# Substitutions in a minibinder against a Streptomyces anti-sigma factor

The target was the anti-sigma regulatory factor (Ser/Thr protein kinase) from Streptomyces harbinensis.

Target sequence: MDAVCITADQHTVVWNLAARPQVIRRWRDTASAAVVELGAGEPVVQVVRLGVSELLTNVARHVEDPNCRLEISKVGPVLYVQVSDRSFEFPRIARVAPGWDTEGGRGLWLLRSQVSALGCTRTAVGKNVWFRCDRAARW

Starting binder sequence: SLRRLLARLARRYAGEGVDPERVLQIIARLIMDAIADGVDPDSARDRIYRALRRSYGIRISREDFDRLFEAIKERVERNEDFVLWKPR

Co-folded model of the target and the binder:
């Protein structure tokens, strides 16, 4: 079952999707278009493309159930991007830059350096990994 | 205790479109957001309440919000079920 848009308004877009490797580029592009519609400038669009790709890749690689929820919301001068999945195992982010011989972890480490906040919250059925694009980012 | 608060919220706002789990996630994120900015969460409490109502359309009483806010803040500060990775 591919994506279904649950909610869309001037501030929020939500999709249910299956995070399979072959569709991640499509979702990166879909998220990119959504943040443009929300008024994001090019630097923010590029961060969102990176972040969506990395969050969905973590689901595809590490979560047995690929079903997840992608939400993008604009709150005042900031943008939040969230992916909720059905695994209670929180991602690990290396404390130092991982080498190319280190499997996994590099994508979220890189994302952390480009966003103003990156967090994870336990949910009733798994977890929600989210990031915030800086308030200084152009809208 | 947090689970009990969420269950109470679910009963009190049944049929009003209030999803207690979503409310928890939003409040927690906004608290972590304040921490990421170096803002004391208590100083952001009123702003977070207003954001809940105005930006998310979530209408719960101030009393219910205050109880939930305190319970979530305590867990965030203890890294219980919440993790914040701040940029360096």
């Amino acid at each position: 079952m591919d994506a279904v848009c649950i909610t869309a308004d001037q501030h929020t877009v939500v999709w249910n999707l299956a995070a399979r490797p072959q569709v991640i580029r499509r979702w990166r592009d879909t998220a990119s278009a959504a943040v443009v519609e929300l008024g994001a400038g090019e630097p923010v669009v590029q961060v969102v493309r990176l972040g969506v790709s990395e969050l969905l890749t973590n689901v595809a690689r590490h979560v047995e159930d690929p079903n997840c929820r992608l939400e993008i919301s604009k709150v005042g001068p900031v943008l939040y991007v969230q992916v909720s999945d059905r695994s209670f195992e929180f991602p690990r982010i290396a404390r130092v830059a991982p080498g190319w011989d280190t499997e996994g972890g590099r994508g979220l480490w890189l994302l952390r350096s480009q966003v103003s906040a990156l967090g994870c919250t336990r949910t009733a059925v798994g977890k929600n990994v989210w990031f915030r694009c800086d308030r200084a980012a152009r809208w | 205790s947090l689970r009990r608060l969420l269950a109470r919220l679910a009963r009190r706002y049944a049929g009003e479109g209030v999803d207690p789990e979503r409310v928890l996630q939003i409040i927690a994120r906004l608290i972590m957001d304040a921490i990421a900015d170096g803002v004391d969460p208590d100083s952001a409490r009123d702003r977070i309440y207003r954001a809940l109502r105005r930006s998310y359309g979530i209408r719960i009483s101030r009393e219910d919000f205050d109880r939930l806010f305190e319970a979530i803040k305590e867990r965030v500060e203890r890294n219980e079920d919440f993790v914040l990775w701040k940029p360096r």

Every structure and binding outcome described here was predicted by computation, and none was measured.

## P to I at position 87

The first design changed P to I at binder position 87, a loop residue resting against target S116. It ranked worse than the starting sequence, which remained the working design. I87 found no stable partner, and although contacts appeared elsewhere, the loop may have missed the rigidity of proline.

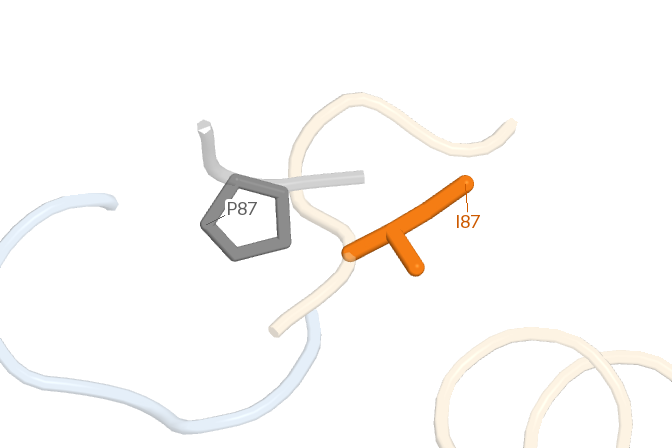
P (gray) to I (orange) at position 87, with the old binder overlaid on the new pose and no target residues (otherwise blue) near enough to draw. The close-ups each come from a single predicted structure, whose polar contacts are dashed; the text counts only contacts that most of the models share.

## R to Y at position 29

Binder R29, in helix 2, lay against target Y80 and W130 and hydrogen-bonded to Q82. Its substitution by Y was predicted to impair binding severely and was discarded. Y29 touched the same residues without the hydrogen bond, and binder Q25 lost its bond to the target R122 backbone. A rigid ring may have fitted this site poorly.

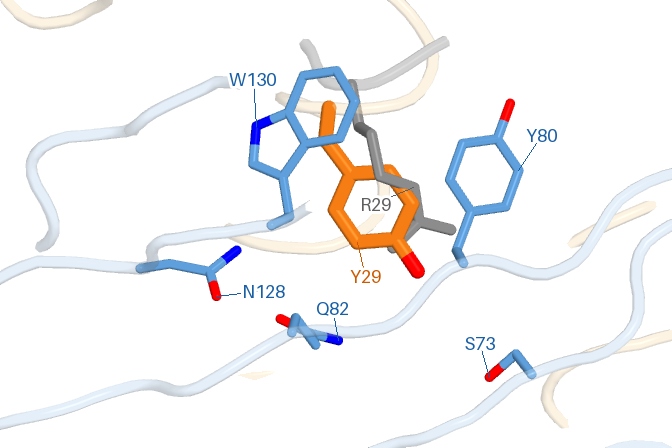
R to Y at position 29, with target Y80, Q82 and W130.

## W to Y at position 85

This design changed W to Y at loop position 85, where tryptophan contacted target P91, I93, R112 and L118 through C120. It came out ahead in the prediction and became the working design. Y85 gave up R112 but kept the other contacts, including a backbone pairing with L118. It also hydrogen-bonded to the P91 backbone, a plausible benefit of its hydroxyl.

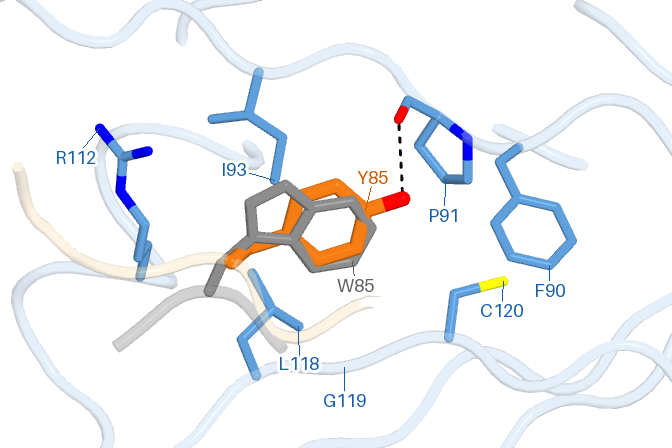
W to Y at position 85, with target P91, I93, R112 and L118.

## S to Y at position 55

Binder S55, in helix 3, only grazed target V75. Changing it to Y was predicted to be harmful, so serine stayed. Y55 lay against target H11, V75 and G76 and hydrogen-bonded to the G76 backbone. These added contacts did not explain the decline.

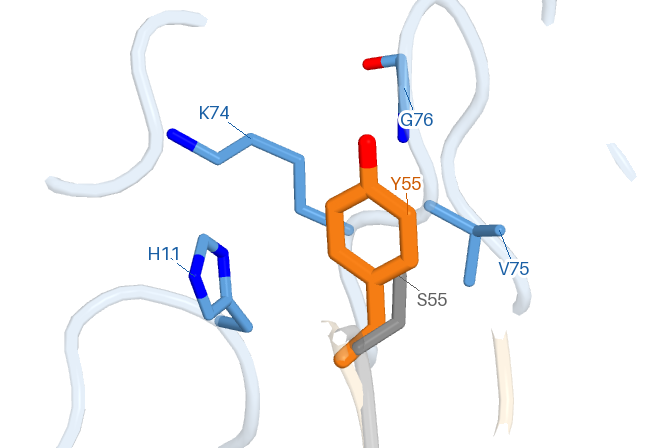
S to Y at position 55, with the old binder overlaid on the new pose beside target H11, V75 and G76.

## Q to N at position 25 and R to Q at position 29

Two helix 2 residues were shortened together. Q25 had touched target T121 and bonded to the R122 backbone, while binder R29 had engaged target Y80, Q82 and W130. The design ranked far worse and was dropped. N25 moved to target N128, and Q29 kept arginine's neighbors without the Q82 hydrogen bond. A shorter, polar side chain may have suited that aromatic surface poorly, but the substitutions were not separated.

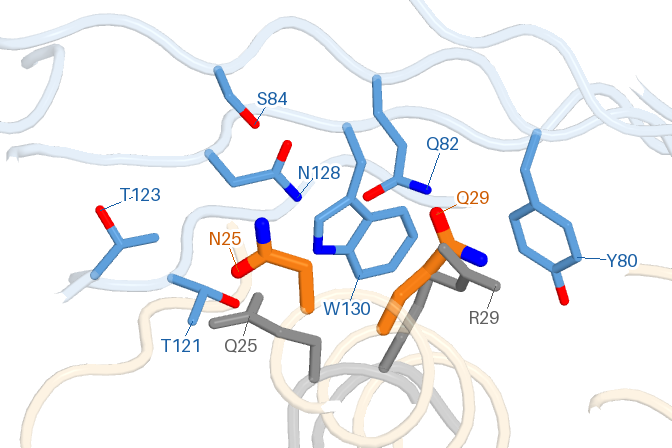
Q to N at position 25 and R to Q at position 29, with target Y80, Q82, T121, N128 and W130.

## Q to N at position 25 and D to S at position 33

Q to N at position 25, beside target T121 and R122, was next paired with D to S at position 33. D33 had formed a hydrogen bond with target Y80 and a salt bridge with R132. The pair was predicted to improve binding, and both were carried forward.

N25 again touched target N128, while S33 hydrogen-bonded to target Y80 and R132. Binder L30 also reached Y80, and binder R22 formed a salt bridge with target E71. The small serine may have let the helix settle more closely, though this design could not apportion the credit.

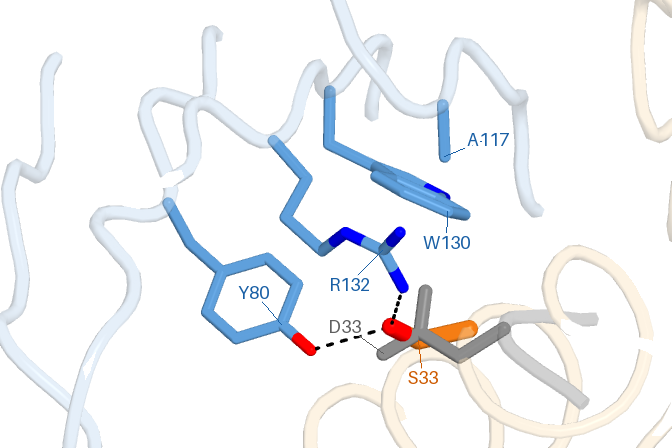
D to S at position 33, with target Y80, W130 and R132.

## N to S at position 25 and F to L at position 82

Binder N25, touching target N128, became S, and strand residue F82, touching target T121, became L. The ranking hardly moved, and neither was kept. S25 only brushed target T123, while L82 preserved the T121 contact, suggesting that an aromatic ring was unnecessary there.

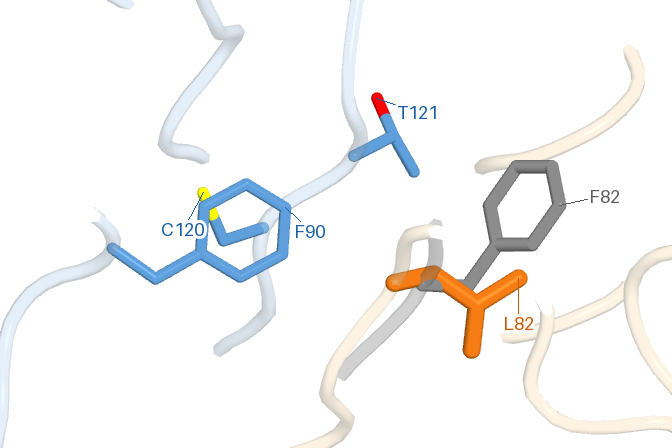
F to L at position 82, with target F90, C120 and T121.

## L to I at position 30 and D to N at position 81

Binder L30 rested on target Y80, and binder D81 held target R122 through a backbone hydrogen bond and a salt bridge. Changing them to I and N, respectively, was predicted to be harmless but brought no gain, so the working design stood. Only the salt bridge disappeared, which suggested that this charge pairing was dispensable.

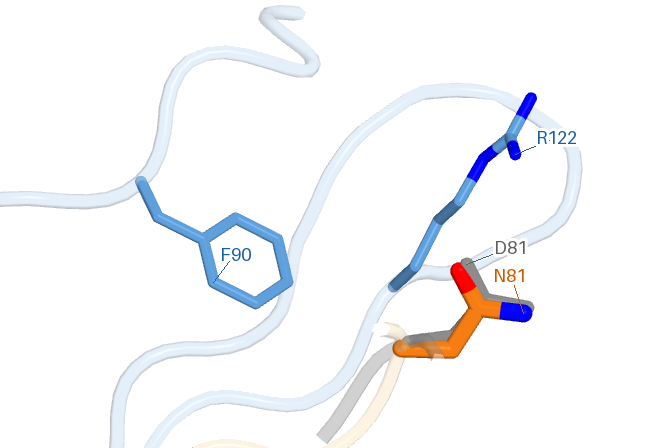
D to N at position 81, with target F90 and R122.

## E to D at position 21 and R to M at position 29

Binder E21, hydrogen-bonded to the target A124 backbone, became D, while R29, on target Y80, Q82 and W130, became M. Together they were predicted to boost binding and entered the working design. D21 scarcely reached target V125, M29 lay against all of arginine's former partners, and binder D19 gained a salt bridge with target R69. Flexible, nonpolar methionine plausibly suited the aromatic surface, although its effect was not isolated.

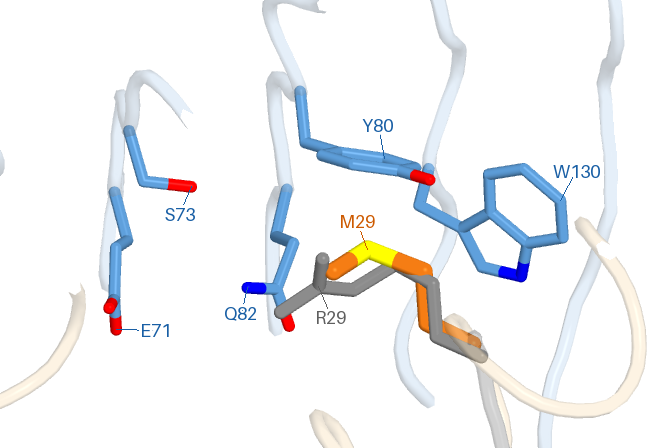
R to M at position 29, with target Y80, Q82 and W130.

## N to R at position 25 and R to L at position 88

Binder N25, against target N128, became R, and the terminal R88, in marginal contact with target R95 and R112, became L. Predicted binding was essentially unchanged, and neither was retained. R25 added a salt bridge with target E71 and a hydrogen bond to Q82, and L88 leaned on target R95, W109 and R112. Repulsion between R25 and target R69 may have offset these gains.

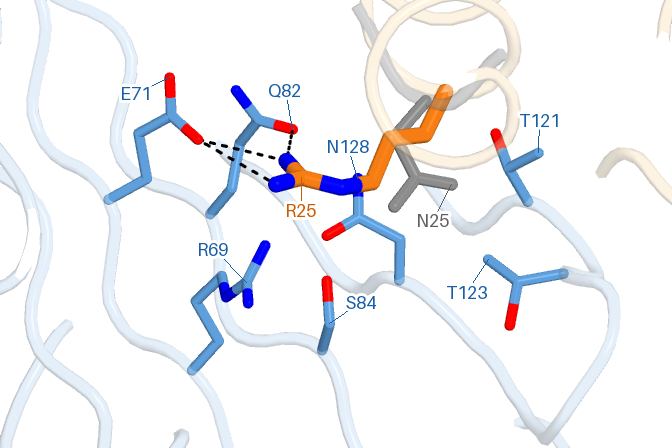
N to R at position 25, with target R69, E71, Q82 and N128.

## S to Y at position 33

Binder S33 hydrogen-bonded to target Y80 and R132. With Y in its place, the design came out far behind in the prediction and was rejected. No reliable placement emerged, so new contacts could not be assigned. The ring was probably too bulky for a site that had accommodated aspartate and serine.

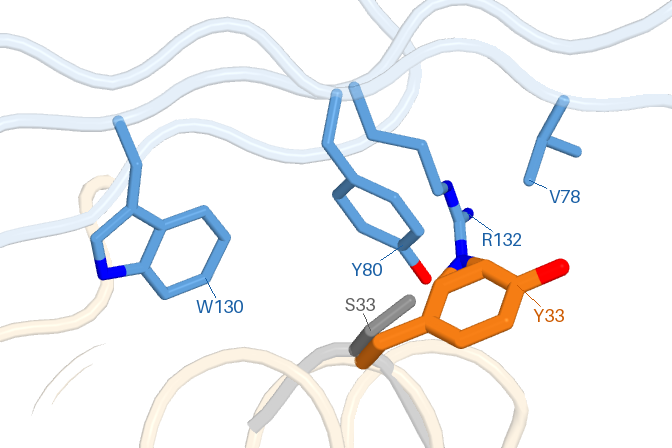
S to Y at position 33, with target V78, Y80, W130 and R132.

## D to Q at position 19 and A to V at position 51

Binder D19, salt-bridged to target R69, became Q, and A51, just within reach of target V75, became V. The design ranked level with the working design and was set aside. Q19 hydrogen-bonded to R69 and V51 pressed against V75, but hydrogen bonds from helix 3 to target S73 and K74 were lost. Gains and losses may have balanced.

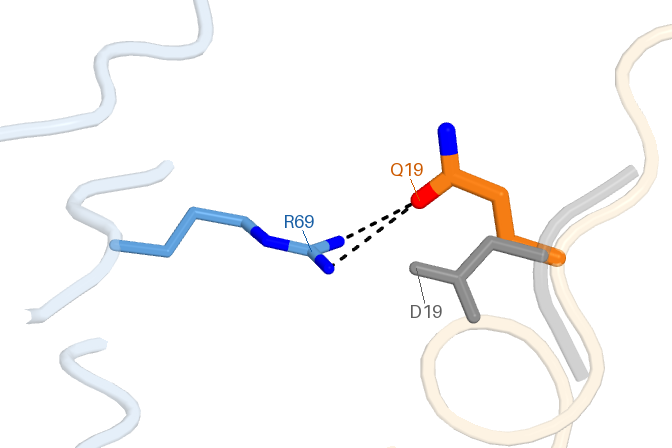
D to Q at position 19, with target R69.

## Y to W at position 85

Binder Y85, which bonded to the target P91 backbone and touched I93, L118 and G119, was returned to W. The reversal was predicted to be neutral, and tyrosine stayed. W85 lost the P91 hydrogen bond but reached target R112 and C120. Tyrosine's earlier advantage apparently depended on the rest of the binder.

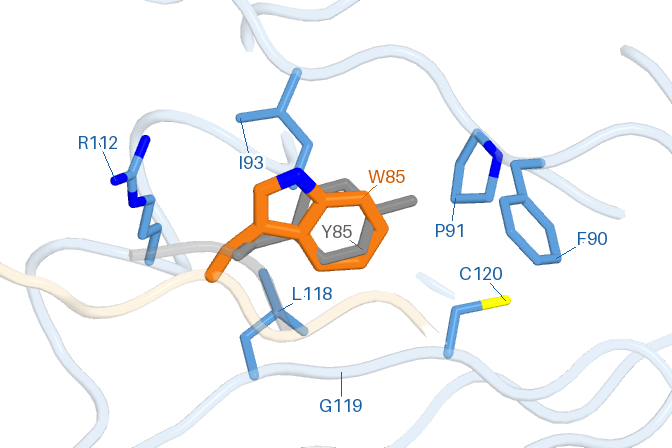
Y to W at position 85, with target P91, I93, R112 and C120.

## N to Q at position 25

Another reversal restored Q at position 25, where asparagine touched target N128. It ranked about the same, so N25 remained. Q25 hydrogen-bonded to target R69 and S84 to no evident benefit. This hinted that serine 33 had driven the earlier paired gain, although the background had since changed.

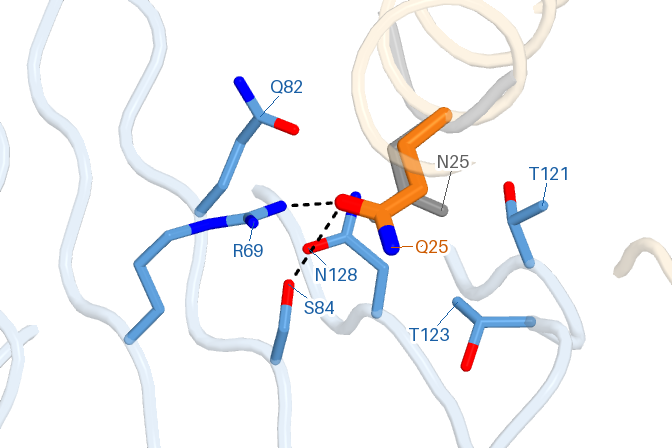
N to Q at position 25, with target R69, S84, T123 and N128.

## R to E at positions 54 and 67

Binder R54 skimmed target H11, and R67, in helix 4, had no consistent target partner. Changing both to E left predicted binding much as before, and neither was adopted. The glutamates were equally uninvolved, probably explaining why charge reversal mattered little.

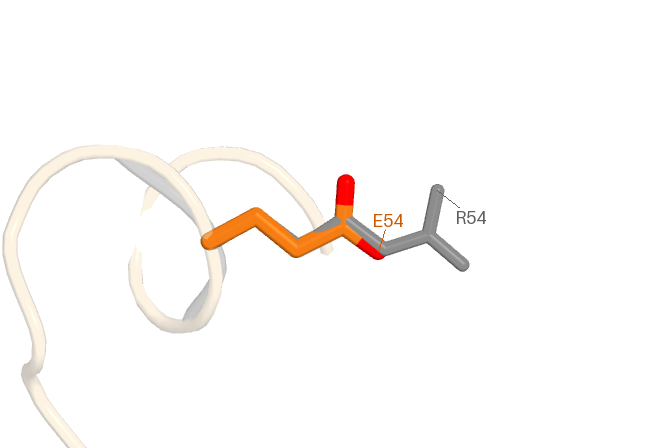
R to E at position 54, with no target residue near enough to draw.

## D to A at position 21

Binder D21 made only glancing contact with target V125. Substituting A neither improved nor impaired predicted binding, and aspartate was retained. A21 had no persistent contact, suggesting that the aspartate side chain had contributed little.

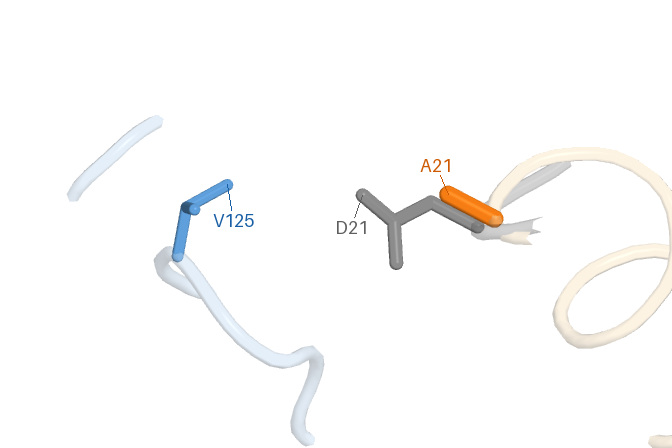
D to A at position 21, with target V125.

## D to E at position 19

Loop residue D19, paired with target R69, was lengthened to E. The design came out even in the prediction and was not carried forward. E19 kept the salt bridge, the flexible partners presumably absorbing the extra length.

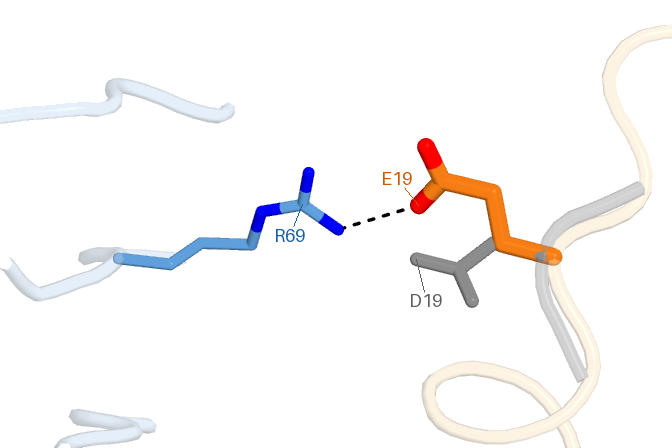
D to E at position 19, with target R69.

## A to W at position 51 and R to V at position 88

Binder A51, lightly touching target V75, became W, and R88, loosely beside target R95 and R112, became V. The ranking was similar, leaving the working design in place. W51 rested on V75, and V88 on target W109, R112 and S113. Added nonpolar contact at these sites seemed to count for little.

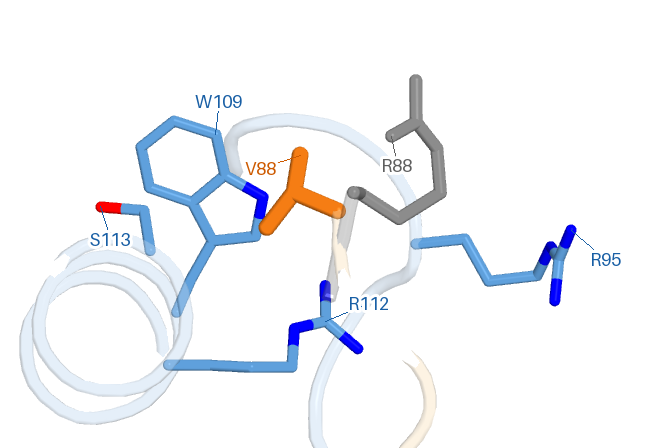
R to V at position 88, with target R95, W109, R112 and S113.

## The final design and the target's preferences

Best design overall: SLRRLLARLARRYAGEGVDPDRVLNIIAMLIMSAIADGVDPDSARDRIYRALRRSYGIRISREDFDRLFEAIKERVERNEDFVLYKPR

This design ranked far better than the start. It carried E to D at position 21, Q to N at position 25, R to M at position 29, D to S at position 33 and W to Y at position 85, and its interface was predicted with confidence.

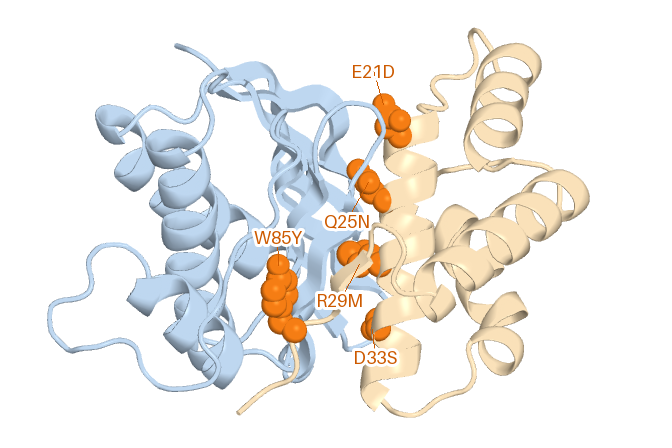
The final complex, with the target pale blue, the binder pale orange and side chains differing from the start as orange spheres.

The predictions favored an interface carried by helix 2 and binder residues 81 to 85. On the helix, they pointed to a flexible, nonpolar side chain at position 29, against target Y80 and W130, and a small hydrogen-bonding one at position 33, beside Y80 and R132. Binder positions 81, 83 and 85 paired through their backbones with target R122, C120 and L118. Position 82 accepted F or L, and either Y or W ultimately served at position 85, against target P91 and I93.

Binder positions 19, 21, 25, 51 and 88 tolerated variety, and extra contacts there did not reliably improve predicted binding. The predictions argued against tyrosine at positions 29 and 33 most strongly, probably against glutamine at 29, and also against tyrosine at 55 and isoleucine in place of proline at 87.